Scientist: A phenylalanine flanked by arginines and lysines marks this largely helical site on a bacterial DUF86 domain-containing protein.

The target reads: MTTAPKVWARLEFLVRVVRKECRHLLTTNARLFDGGLDLEQLRRLEETPDTAERVEAFVGRFGRLQDTVGDKLLPLLLALLGEKAGSAIDNLDLAERLGWIESTEDWMTMRNLRNQMVHEYVEDMQIFHEALWSGHRFVSRLTGSAENMLNEIERRNAER

The starting minibinder, of 64 residues, reads: MTEAQRKKLAAMLAEALEIYKDVKRQANGEASEEDDNPAVGYDPEDLPYAIEEIIDFLIEVANQ

This is the structural model for those sequences.
């Protein structure tokens, strides 16, 4: 039988991990997009290693935060509430009903964008460019979902 | 090192030890009571995270 102290120890650890991953994504998001990111820069990535590193970091950090929140934080927070972890989709549907994420559909869109951005086989730099900007526009929804869950944990921690 | 820093380090080390034990038990194929809900268990990548936090803390202390 899993005990509440073990769930809380795990949650406290994940809160720190998720906060770090949010900070890293937000930093890279700003560094990559604040000065603009046009298609010509993407066509010249072999000649611009700093931009190439920022693109790689953005894609990696976007995917990592989504994985940590969806695969680790969400099921554990549901376990704290006495819910049995279901499928990934079931967990997302419940998170939507609880107001932690905006919608399961948005989450799946973000996952599809991450997969598109990760695969090196994108043969069209215009498509890659559009995917990066779409991911950029989802950053606040992804970090906001993480923050909603962190705030729920902190509120419950203060009450225990 | 201040008393507050010493207490924080001790807590960080205790946590890392618990993560290490859990990950090692899983790697050895030993059954766990946490397996009622696998979301409660630690993952192998959690250990590097915990170690990195300790290293970052010690570097911070050494530079102050």
């Amino acid at each position: 039988m899993t005990t509440a102290p073990k769930v809380w120890a795990r949650l406290e650890f994940l809160v720190r991990v998720v906060r770090k991953e949010c900070r890293h994504l937000l930093t890279t998001n700003a560094r990559l997009f604040d000065g603009g990111l046009d298609l010509e820069q993407l066509r010249r990535l072999e000649e611009t290693p700093d931009t190439a590193e920022r693109v790689e970091a953005f894609v990696g950090r976007f995917g990592r935060l989504q994985d940590t929140v969806g695969d680790k934080l969400l099921p554990l927070l549901l376990a704290l509430l006495g819910e049995k972890a279901g499928s990934a989709i079931d967990n997302l549907d419940l998170a939507e009903r609880l107001g932690w994420i905006e919608s399961t559909e948005d989450w799946m869109t973000m996952r599809n964008l991450r997969n598109q951005m990760v695969h090196e086989y994108v043969e069209d730099m215009q498509i890659f460019h559009e995917a990066l900007w779409s991911g950029h526009r989802f950053v606040s929804r992804l970090t906001g979902s993480a923050e909603n869950m962190l705030n729920e944990i902190e509120r419950r921690n203060a009450e225990r | 090192m201040t008393e507050a820093q010493r207490k924080k380090l001790a807590a960080m080390l205790a946590e890392a030890l618990e993560i290490y034990k859990d990950v090692k038990r899983q790697a050895n194929g030993e059954a766990s009571e946490e397996d009622d809900n696998p979301a409660v268990g630690y993952d192998p990548e959690d250990l590097p995270y915990a170690i990195e936090e300790i290293i970052d803390f010690l570097i911070e202390v050494a530079n102050q």

How is a replacement in the binder judged?

Colleague: Against the baseline, the best design so far, and it carries forward only if it does better. Both the structures and the changes in binding are computed rather than measured.

Scientist: What does Glu52Asp do in the binder's third helix?

Colleague: It is predicted to leave binding about the same. The shorter acid loses the salt bridge to target Lys20, which suggests that this pairing contributes little.

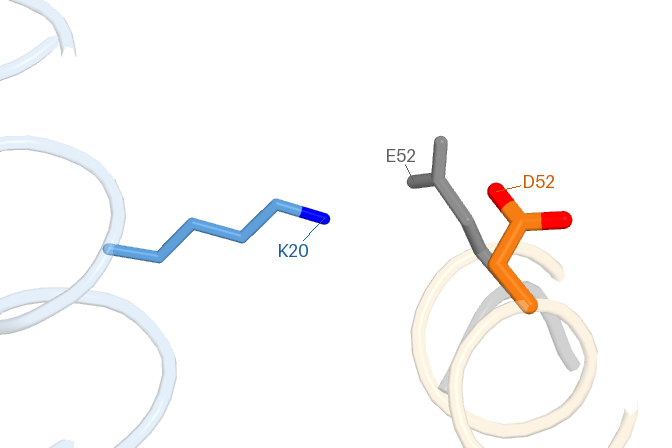
Glu52Asp near target Lys20, with the old side chain gray, the new one orange and the target's residues blue. Dashes in these pictures mark polar contacts in a single prediction; the text goes by what most predictions agree on, which may be fewer bonds.

Scientist: And Ala50Ile, in the same helix?

Colleague: Predicted binding hardly moves. Alanine only grazes target Phe13, and isoleucine, though larger, merely brushes Phe13 and Arg16.

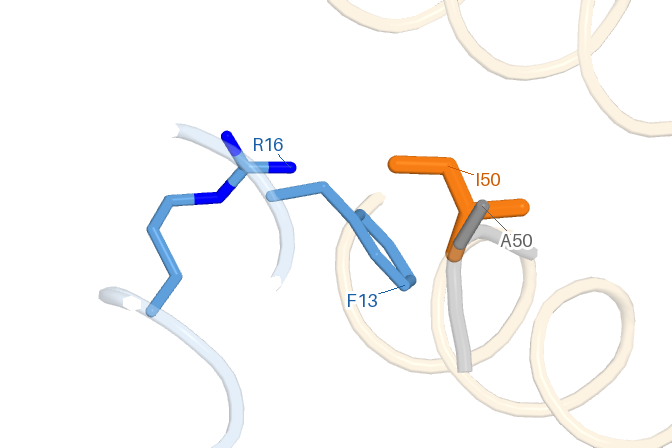
Ala50Ile beside target Phe13 and Arg16.

Scientist: How does Asn37Phe in the loop fare with Glu53Gln in the third helix?

Colleague: The pair is predicted to impair binding severely. Asparagine has little contact here, while phenylalanine rests against target Ala4, Val7 and Ala79. But neutral glutamine gives up the salt bridge and packing with target Arg16, and binder Val40 leaves target Thr2. The lost charge is a plausible cause, though neither replacement is tested alone.

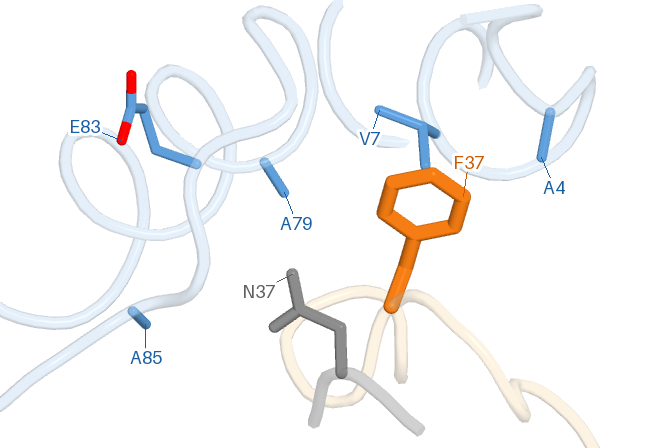
Asn37Phe among target residues including Ala4, Val7 and Ala79.

Scientist: What about Gly41Glu in the loop?

Colleague: No real change in binding is expected. The hydrogen bond from this residue's backbone to target Arg10 goes, but binder Asp35 and Asn37 gain contacts with target Lys6 and Thr2 respectively, perhaps compensating.

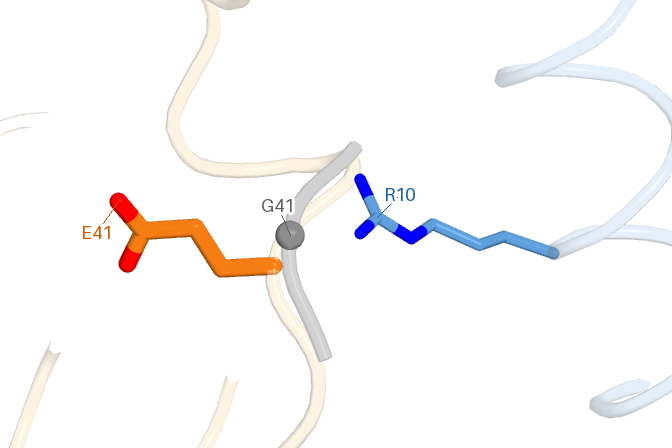
Gly41Glu beside target Arg10.

Scientist: Suppose a step combines Ile19Arg in the first helix with Ala39Leu in the loop.

Colleague: That is predicted to impair binding. Arginine abandons isoleucine's nonpolar contact with target Phe13, while leucine meets target Pro75 and Leu76 just as alanine does. Binder Val40 and Gly41 also lose contacts, and a new salt bridge from binder Asp56 to target Lys20 apparently cannot make up the difference.

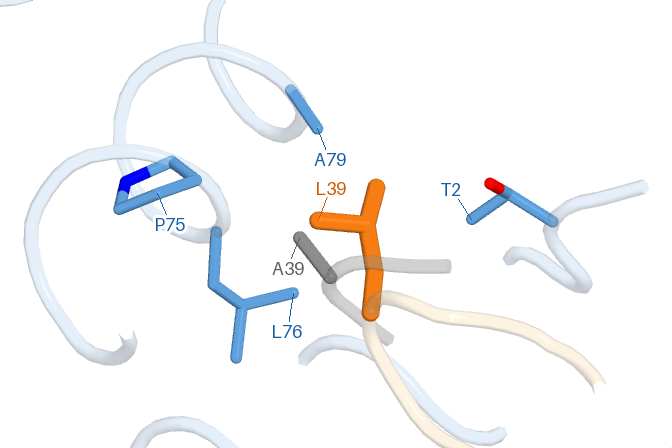
Ala39Leu with target Thr2, Pro75, Leu76 and Ala79.

Scientist: And Glu15Tyr in the first helix with Glu33Leu in the second?

Colleague: They are predicted to impair binding greatly. Tyrosine lies against target Ala9, Arg10 and Phe13 and hydrogen-bonds to Arg10, but forfeits glutamate's salt bridge to target Arg16. Position 33 makes only glancing contact either way. The binder shifts, its Ile19 leaving target Phe13 and its Glu34 leaving target Lys6, so local gains may come at the expense of the wider fit.

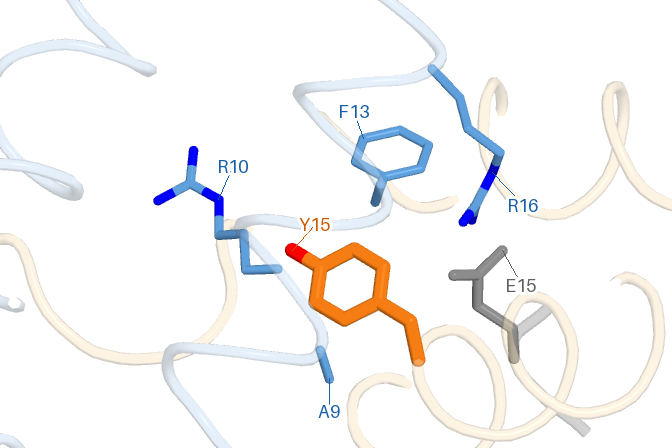
Glu15Tyr with target Ala9, Arg10, Phe13 and Arg16.

Scientist: What happens with Tyr42Phe in the loop?

Colleague: Removing that hydroxyl is predicted to impair binding. Either ring sits against target Arg10 and Phe13, so the contacts do not explain the loss.

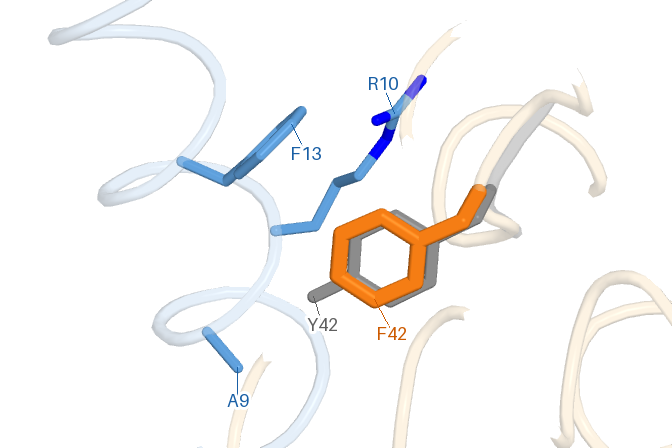
Tyr42Phe beside target Ala9, Arg10 and Phe13.

Scientist: How about Ala50Met in the third helix?

Colleague: Methionine is predicted to impair binding. It presses against target Phe13, which alanine scarcely reaches, but binder Glu15 loses its contact with that ring. Since the lightly touching isoleucine is tolerated, methionine may be crowding a neighbour.

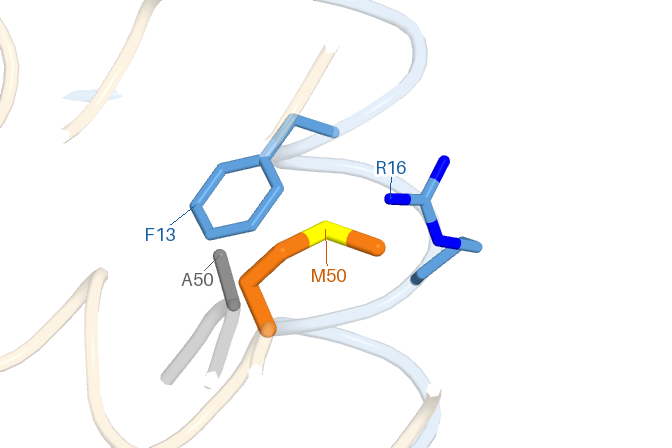
Ala50Met near target Phe13 and Arg16.

Scientist: And Tyr49Phe, next door?

Colleague: This replacement is predicted to improve binding, and it enters the baseline. The ring keeps target Phe13 and Val17 and now also meets Arg16 and Lys20. Without the hydroxyl, it may settle better against the nonpolar stems of those long side chains.

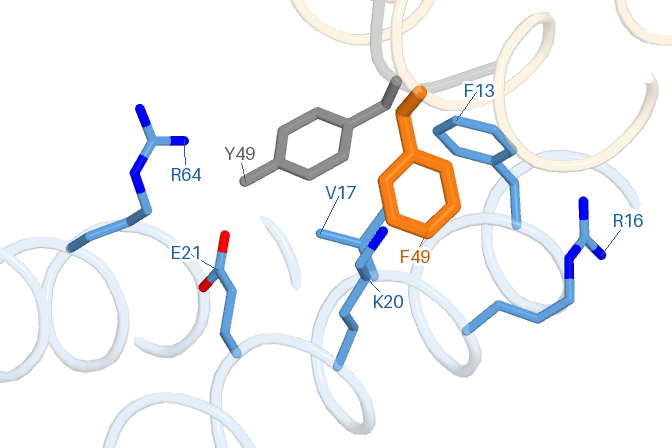
Tyr49Phe among target residues including Phe13, Arg16, Val17 and Lys20.

Scientist: What follows from Phe49Val with Glu52Ala?

Colleague: Together they are predicted to impair binding. Valine reaches only target Phe13, alanine cannot bridge to target Lys20, and binder Ala39 and Glu53 lose some packing. Because Glu52Asp sheds the same bridge harmlessly, the missing ring is the likelier cause.

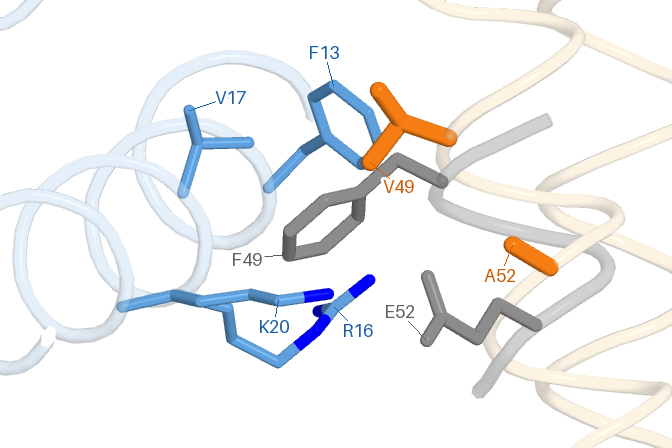
Phe49Val and Glu52Ala with target Phe13, Arg16, Val17 and Lys20.

Scientist: Take Ala39Pro and Gly41His, both in the loop.

Colleague: This step is predicted to impair binding sharply. In the baseline, alanine nestles against target Pro75 and Leu76, and glycine's backbone bonds to target Arg10. The variant cannot be placed reliably on the target, so its contacts are unknown.

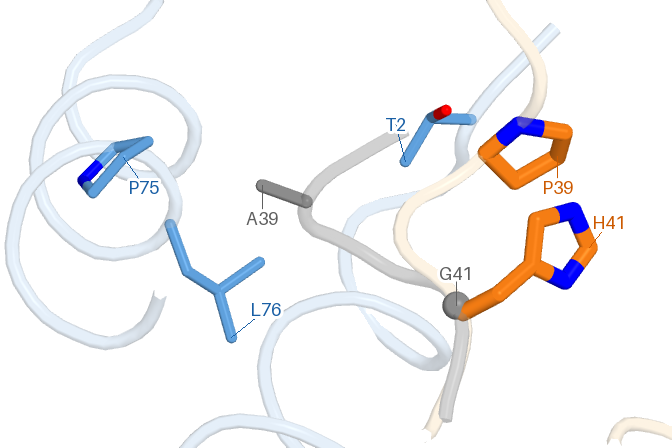
Ala39Pro and Gly41His, laid onto the earlier design's pose, with target Thr2, Pro75 and Leu76.

Scientist: And Gly41His with Leu13Ile, in the binder's first helix?

Colleague: That combination is predicted to improve binding, and both replacements carry forward. The contacts offer no explanation: binder position 13 has no lasting target contact before or after, and histidine keeps the backbone bond to target Arg10. Binder Glu15 even lets go of target Phe13, and binder Glu52 of target Lys20. Neither replacement earns sole credit, but histidine's acceptance here hints that rigid proline is the trouble in the previous step.

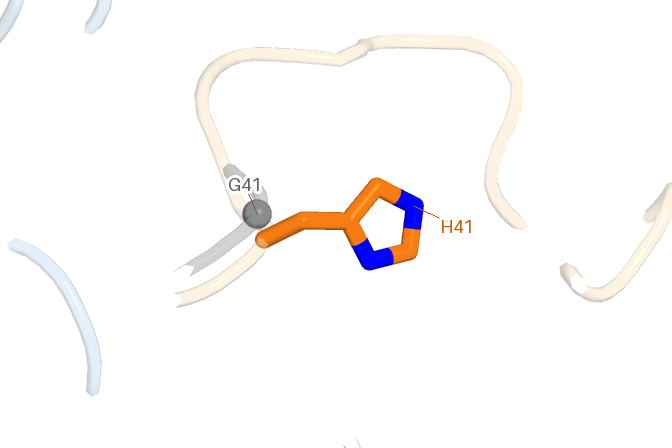
Gly41His, with no target residue close enough to be drawn.

Scientist: What about Glu34Thr and Asp35His, where the second helix meets the loop?

Colleague: They are predicted to improve binding and join the baseline. Before the step, Glu34 makes backbone hydrogen bonds with target Met1 and Thr2, and Asp35 bridges to target Lys6. Threonine keeps the Met1 bond, histidine only skims Met1 and Thr2, and binder Asp36 takes over Lys6 with both packing and a salt bridge. That acid may be better placed, though the replacements' separate roles are unresolved.

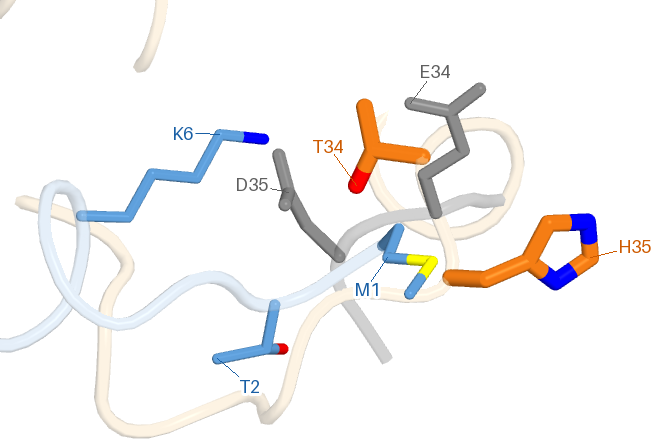
Glu34Thr and Asp35His near target Met1, Thr2 and Lys6.

Scientist: How does Asp36Tyr fare in the loop?

Colleague: It is predicted to impair binding heavily. Aspartate hydrogen-bonds to target Thr2 and pairs with Lys6, whereas tyrosine finds no stable partner. Binder Thr34 also loses target Met1, suggesting that the small acid steadies this whole stretch.

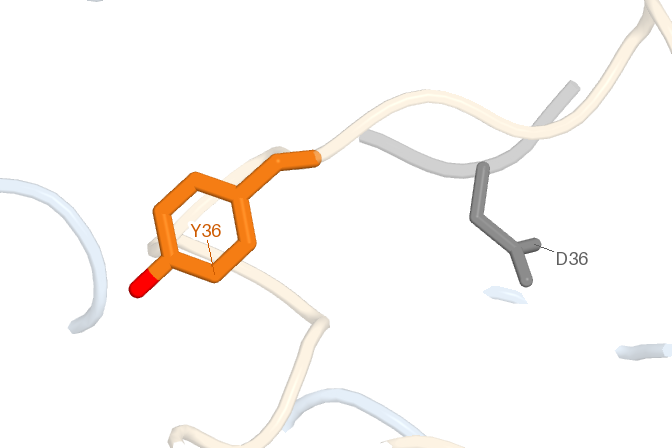
Asp36Tyr, with the old binder laid onto the new pose and no target residue close enough to be drawn.

Scientist: And Val40Lys, further along?

Colleague: Lysine there is predicted to impair binding. It keeps valine's contact with target Val7 and adds Leu76, but binder Thr34 and Asp36 lose contacts near the start of the target chain. A long, positive side chain may sit poorly beside this already positive surface.

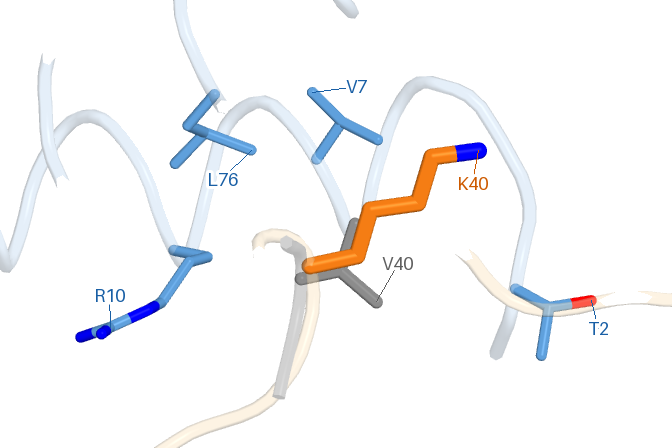
Val40Lys with target Thr2, Val7, Arg10 and Leu76.

Scientist: What of Asp36Asn together with Asp46Val in the third helix?

Colleague: The pair is predicted to impair binding drastically. It removes the charges that pair with target Lys6 and Arg10 respectively, which may be the reason. No dependable arrangement of the complex emerges, however, and the blame cannot be divided.

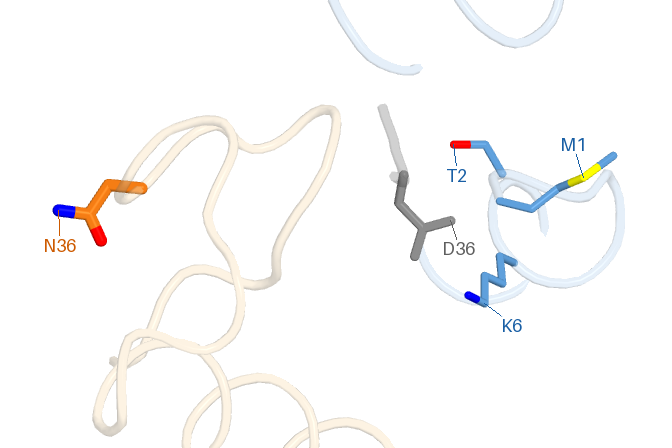
Asp36Asn, laid onto the earlier design's pose, with target Met1, Thr2 and Lys6.

Scientist: And Asp36Arg alone?

Colleague: Reversing the charge is predicted to impair binding. Arginine holds neither target Thr2 nor Lys6, and binder Thr34 and Asn37 lose target Met1 and Thr2. As with tyrosine, the neighbouring contacts seem to depend on aspartate.

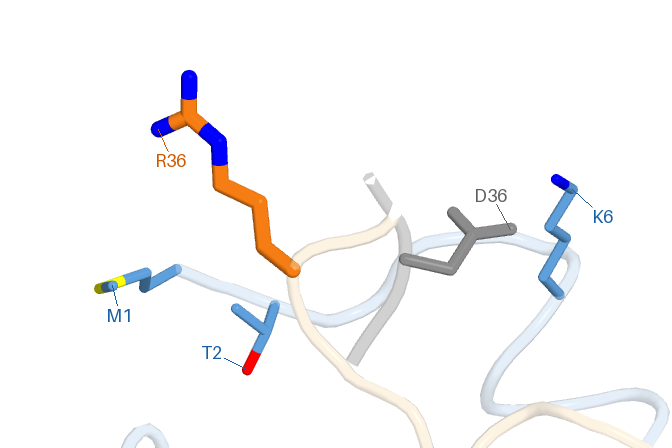
Asp36Arg near target Met1, Thr2 and Lys6.

Scientist: What does Tyr42Asp do in the loop?

Colleague: It is predicted to impair binding. Aspartate gains a salt bridge to target Arg10 but surrenders the ring's packing against Arg10 and Phe13. Binder Val40 picks up target Leu76, while binder Thr34 and Asp36 lose contacts. With phenylalanine also falling short, the position seems to favor the whole tyrosine side chain.

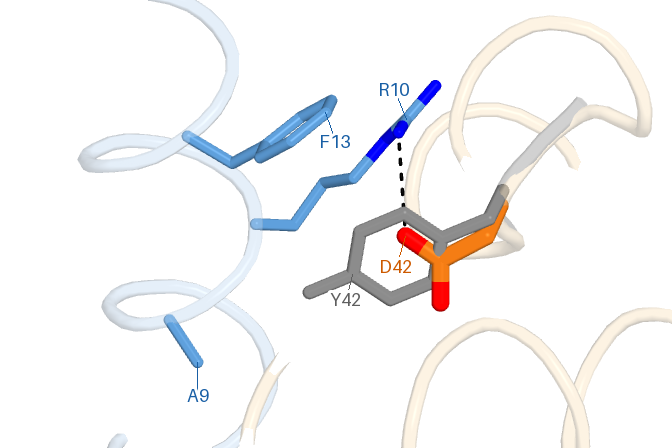
Tyr42Asp beside target Ala9, Arg10 and Phe13.

Scientist: Which design comes out best overall?

Colleague: The one carrying Leu13Ile, Glu34Thr, Asp35His, Gly41His and Tyr49Phe. Together these are predicted to improve binding greatly over the start, and the interface is modelled with confidence.

Its sequence is: MTEAQRKKLAAMIAEALEIYKDVKRQANGEASETHDNPAVHYDPEDLPFAIEEIIDFLIEVANQ

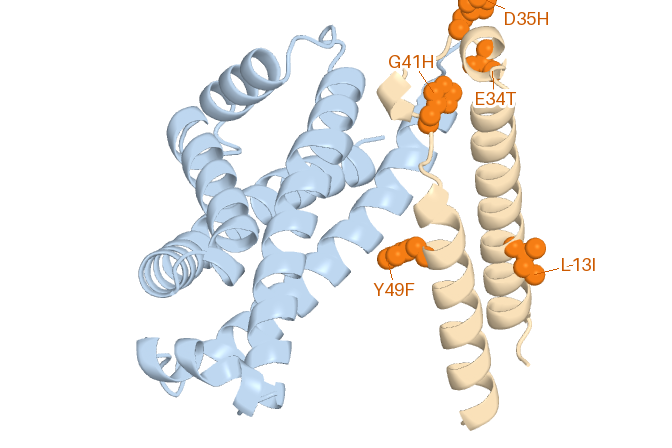
The whole final complex, with the target pale blue, the binder pale orange and the side chains that differ from the start as orange spheres.

Scientist: So what does this target want from a binder?

Colleague: The predictions favor nonpolar cover for target Phe13, with acids for the positive residues around it. Binder Ile19, Tyr42 and Phe49 supply that cover, with the hydroxyl preferred at 42 and better absent at 49. Among the binder's acids, Asp36 meets target Lys6, Asp43 and Asp46 meet target Arg10, Asp43 and Glu45 meet target Lys72, and Glu15 and Glu53 meet target Arg16. Of these, only Asp36 is tested alone. Compact Ala39 and Val40 in the binder's loop cover target Pro75, Leu76 and Val7, while backbone hydrogen bonds involving binder Thr34, Asn37 and His41 fasten that stretch to the target.

The predictions argue against replacing the binder's Asp36, giving up the rings at 42 and 49, or placing lysine at 40 or methionine at 50. Less certainly, they warn against proline at 39 and against removing the acids facing target Arg10 and Arg16. Here a new contact often fails to pay when existing ones are lost with it.